# Side-chain swaps in a minibinder against a clostridial LXG protein

The target is an LXG domain-containing protein from *Clostridium*.

Target sequence: MLPMMSTMISGQLEEDKDQYKNLLKAQSKSYVLNDEIVEGVIKVFSKQLDSICLYENQISKWHDEETLSTTLETNLSKSQVQLQELSKVITNILDLFDKLKNGTIEKVMGKSDLELGMEFFKK

Starting binder: SLREALLRAQREFLRVMREFIDRLKEAQELFSVDELMAVLAELKETYTRAPRRFSRALKDLIDRA

Every structure and binding outcome here is computed rather than measured.

## Round 1

Two swaps alter the binder's second helix: lysine 44 to histidine and phenylalanine 54 to isoleucine. The lysine touches target Met4, and the phenylalanine meets target Val41, Val44 and Phe45. The variant is a poorer predicted binder than the start and is dropped. It cannot be placed reliably on the target, and neither swap can be blamed alone.

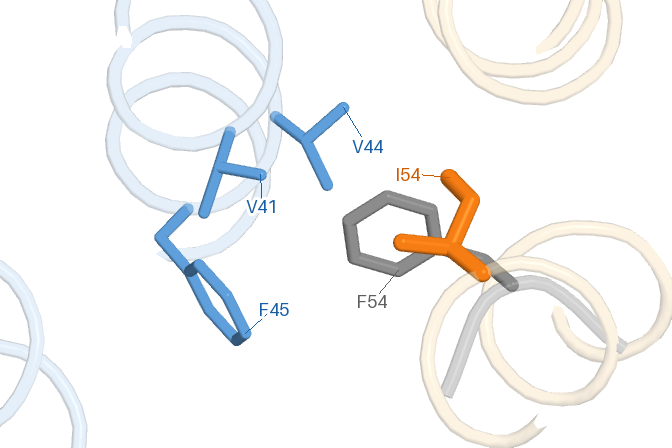
Phenylalanine 54 (old, gray) to isoleucine (new, orange), with target Val41, Val44 and Phe45 (blue). The close-ups each come from a single predicted structure, whose polar contacts are dashed; the text follows the consensus of the predictions, so the two can differ.

## Round 2

The swaps are leucine 7 to valine, in the first helix against target Glu36, and phenylalanine 31 to arginine, in the loop against target Lys61 and Glu65. The ranking hardly moves, so the start remains the running best. Valine still touches Glu36, while arginine's salt bridge to Glu65 may merely replace the ring's packing.

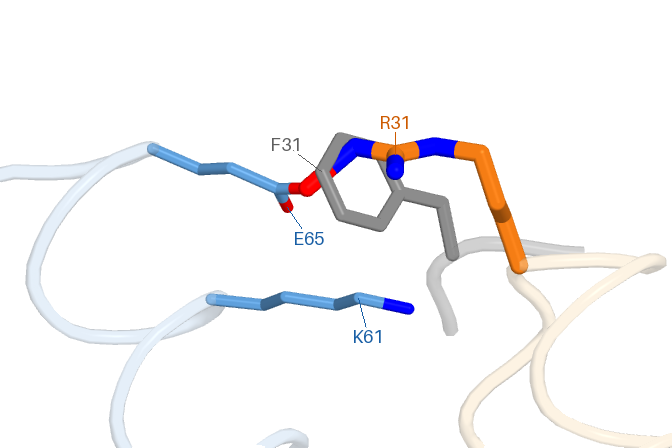
Phenylalanine 31 to arginine, with target Lys61 and Glu65.

## Round 3

Methionine 17 to glutamine accompanies lysine 59 to arginine, at positions touching target Lys47 and Asn22 respectively. The predicted effect is neutral, and neither is kept. Both contacts persist, and glutamine's added hydrogen bond to the target's Val44 backbone perhaps only repays the cost of shedding water.

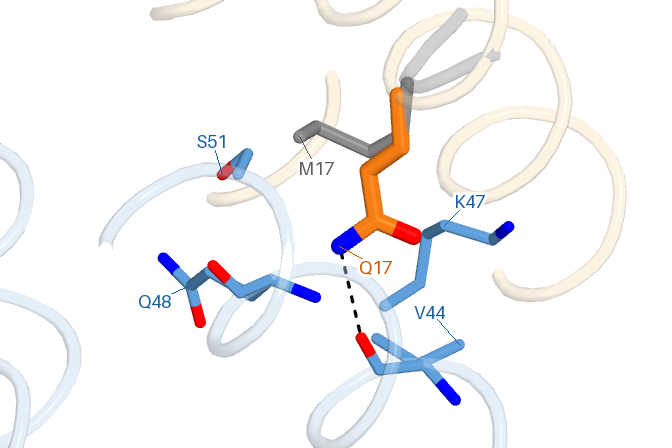
Methionine 17 to glutamine, with target Val44 and Lys47.

## Round 4

The second helix takes leucine 36 to tyrosine and phenylalanine 54 to methionine. The leucine lies against target Gln58 and Trp62, the phenylalanine against target Val41, Val44 and Phe45. This pair scores far above the start and becomes the running best. Tyrosine retains leucine's partners and also reaches target Met5, while methionine loses Val41. The larger side chain at 36 plausibly fills spare room, though this round cannot apportion credit.

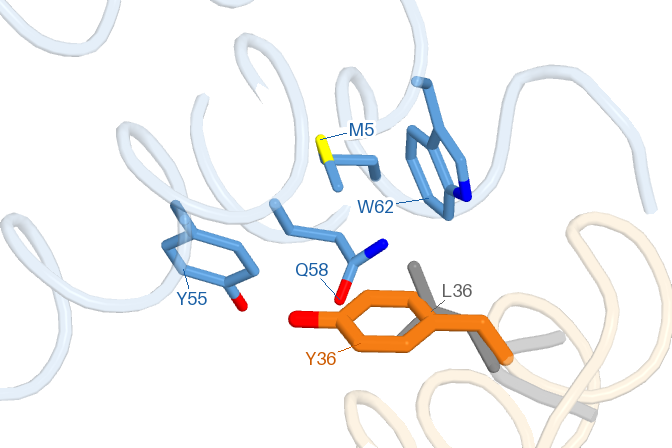
Leucine 36 to tyrosine, with target Met5, Gln58 and Trp62.

## Round 5

Methionine 54 to tyrosine replaces a side chain resting on target Val44 and Phe45. The variant ranks about level, and methionine stays. Tyrosine holds only Val44, but binder Leu58 gains target Gln19 and Val41, so gains and losses may cancel.

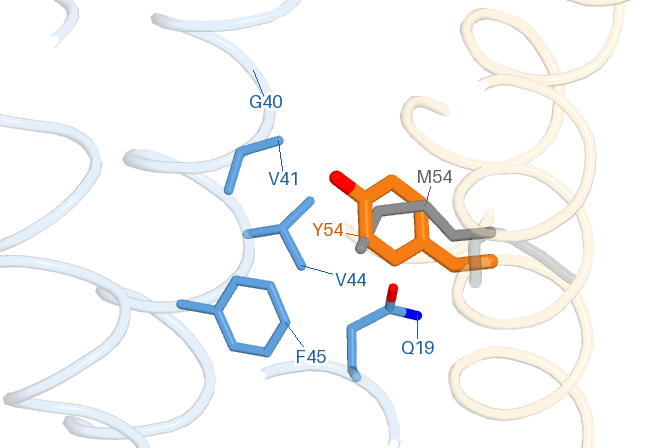
Methionine 54 to tyrosine, with target Val41, Val44 and Phe45.

## Round 6

Leucine 58 to aspartate changes the second helix where it meets target Leu23. The swap is predicted to impair binding severely and is discarded. No dependable bound arrangement emerges, probably because burying a charge against a hydrophobic surface is costly.

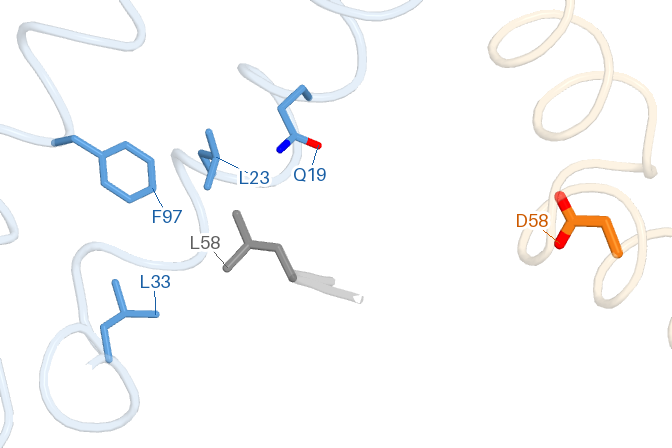
Leucine 58 to aspartate, overlaid on the earlier design's pose, with target Gln19, Leu23, Leu33 and Phe97.

## Round 7

This round combines leucine 7 to tyrosine with lysine 59 to serine. The leucine contacts target Glu36 and Ile37, the lysine target Asn22. The combination ranks worse and is set aside. Tyrosine hydrogen-bonds to Glu36 but loses Ile37, and serine scarcely reaches Asn22. Either loss of packing could be responsible.

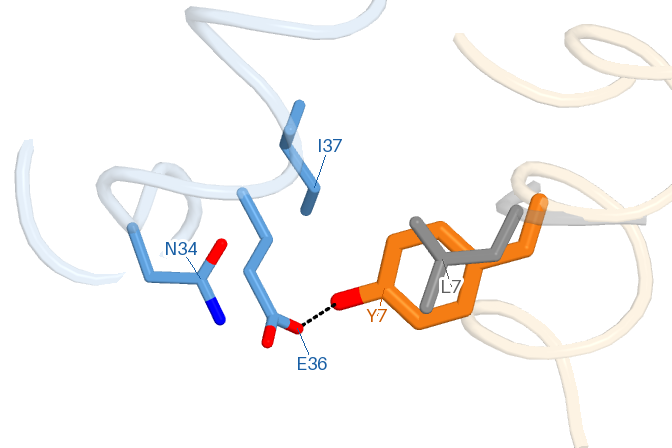
Leucine 7 to tyrosine, with target Glu36 and Ile37.

## Round 8

Proline 51 to serine replaces a second-helix residue that only grazes target Glu15. The result is a better predicted binder and the new running best. Serine hydrogen-bonds to Glu15, and nearby binder Met54 gains target Val41. Removing proline, which lacks the backbone hydrogen a helix normally uses, may matter as much as the new bond.

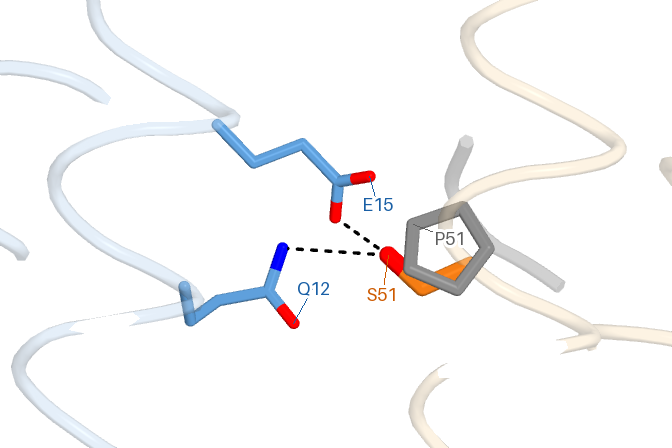
Proline 51 to serine, with target Gln12 and Glu15.

## Round 9

Alanine 65 to serine alters the binder's terminal residue, which touches target Lys29 and Val32. Predicted binding is essentially unchanged, so alanine remains. Serine keeps Val32 and hydrogen-bonds to Lys29 through its own backbone, which probably counts for little at a mobile chain end.

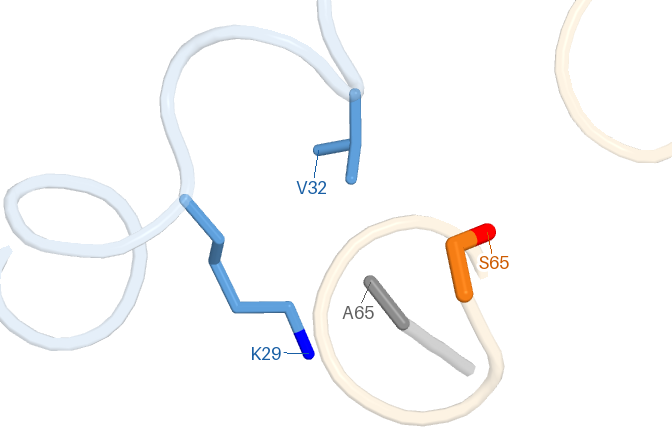
Alanine 65 to serine, with target Lys29 and Val32.

## Round 10

Arginine 18 to aspartate reverses a first-helix charge that has no lasting target contact. It scores alongside the running best and is not adopted. Aspartate forms a salt bridge with target Lys47, but water may screen such a peripheral pair.

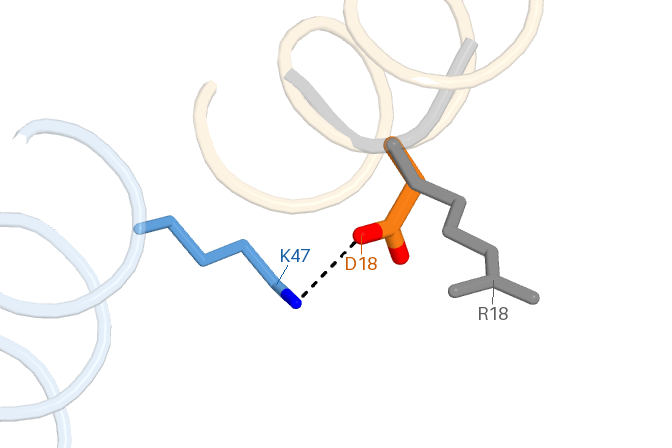
Arginine 18 to aspartate, with target Lys47.

## Round 11

Phenylalanine 13 to tryptophan comes with serine 51 to glutamine. The phenylalanine touches target Val44, and the serine bonds to target Glu15. The ranking is about the same, and neither is retained. Tryptophan adds target Phe45 and Gln48, while glutamine leans on Glu15 and hydrogen-bonds to target Asp16 and the Gln12 backbone. Losses elsewhere may offset these additions.

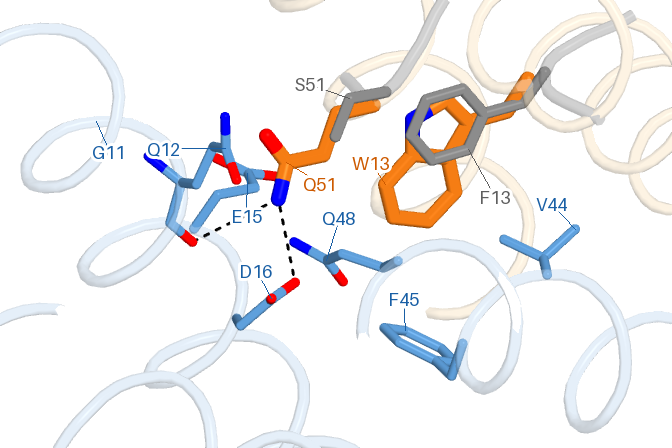
Serine 51 to glutamine and phenylalanine 13 to tryptophan, with target Gln12, Glu15, Asp16, Val44, Phe45 and Gln48.

## Round 12

Leucine 7 to isoleucine reshapes the side chain facing target Glu36 and Ile37. The predicted effect is negligible, and leucine stays. Isoleucine keeps both partners, suggesting that similar aliphatic residues are interchangeable here.

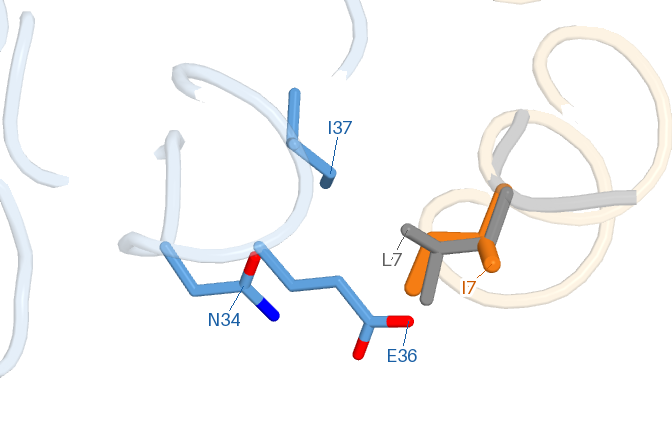
Leucine 7 to isoleucine, with target Glu36 and Ile37.

## Round 13

Both swaps lie outside the helices: phenylalanine 31 to glutamate and alanine 65 to serine. The phenylalanine now lacks a consistent partner, while the alanine meets target Lys29 and Val32. The variant roughly ties with the running best, which stands. Glutamate only brushes target Glu66 and serine retains Val32, so both positions seem marginal.

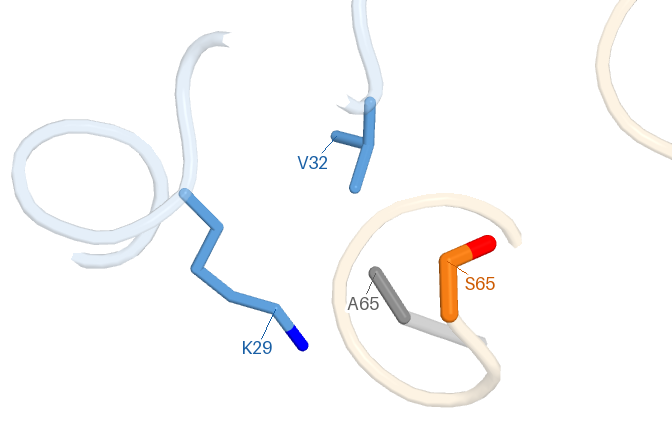
Alanine 65 to serine, with target Lys29 and Val32.

## Round 14

Methionine 54 to tyrosine recurs, now with binder Ser51 present and the methionine touching target Val41 and Val44. It ranks neither better nor worse, leaving methionine in place. Tyrosine contacts only Val44, which may suffice at this position.

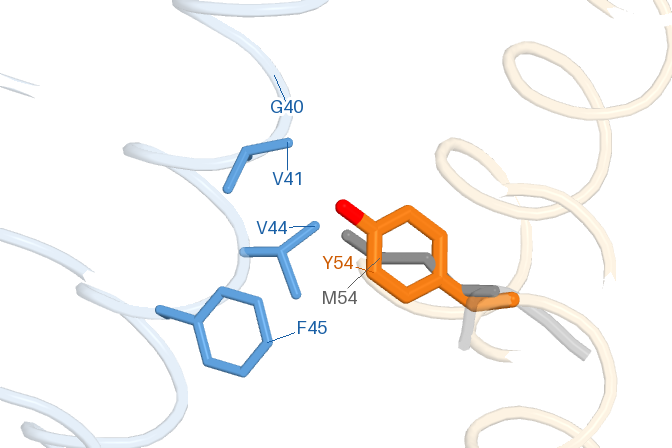
Methionine 54 to tyrosine, with target Val41 and Val44.

## Round 15

Tyrosine 36 to isoleucine replaces the ring lying against target Met5, Gln58 and Trp62. The predicted effect is negative, so tyrosine is kept. Isoleucine reaches only Gln58. This isolated swap supports the inference that tyrosine's reach contributes to the gain in round 4.

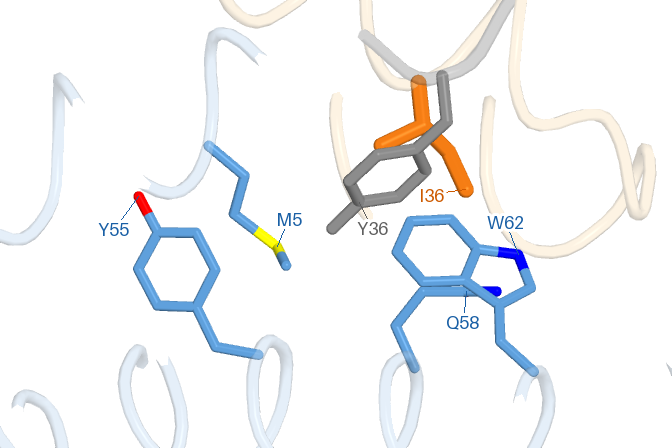
Tyrosine 36 to isoleucine, with target Met5, Gln58 and Trp62.

## Round 16

Leucine 40 to valine joins tyrosine 47 to valine on the second helix. The leucine touches target Met4, Met5 and Tyr55; the tyrosine touches target Met8 and hydrogen-bonds to target Gln12. The pair scores below the running best and is dropped. Binder Val40 keeps only Met5 and binder Val47 only Met8, so one or both are probably too short.

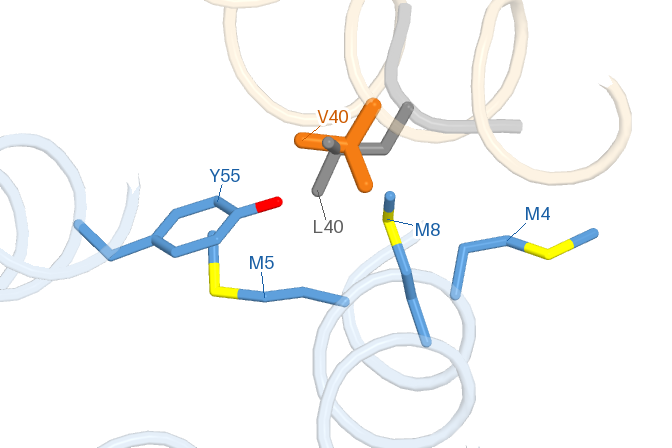
Leucine 40 to valine, with target Met4, Met5 and Tyr55.

## What the predictions favor

The overall best comes from round 8 and ranks far better than the start. It carries leucine 36 to tyrosine, proline 51 to serine and phenylalanine 54 to methionine.

Final binder: SLREALLRAQREFLRVMREFIDRLKEAQELFSVDEYMAVLAELKETYTRASRRMSRALKDLIDRA

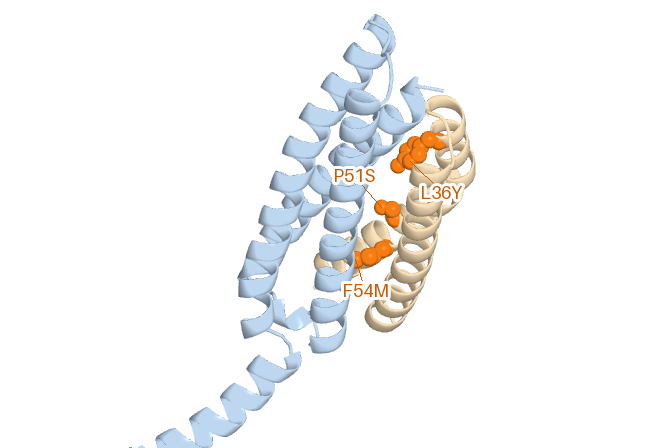
The final complex, with the target pale blue, the binder pale orange and side chains that differ from the start as orange spheres.

The predictions favor a largely hydrophobic face spread over two helices. On the first, binder Phe13, Leu14, Met17 and Ile21 cover the target from Lys43 to Leu54, and position 7 accepts aliphatic side chains. On the second, the preference is for a large aromatic at 36, spanning target Met5 and Trp62, and a hydrophobic residue at 58, against target Leu23. A polar residue suits position 51, near target Glu15, better than proline does, while 54 accepts methionine or tyrosine against target Val44.

The clearest thing to avoid is aspartate at binder position 58, and isoleucine at 36 is also disfavored. Judged only as pairs, so are valines at 40 and 47, Tyr7 with Ser59, and His44 with Ile54. Extra salt bridges or hydrogen bonds at binder positions 18, 31 and 65 bring no clear predicted benefit.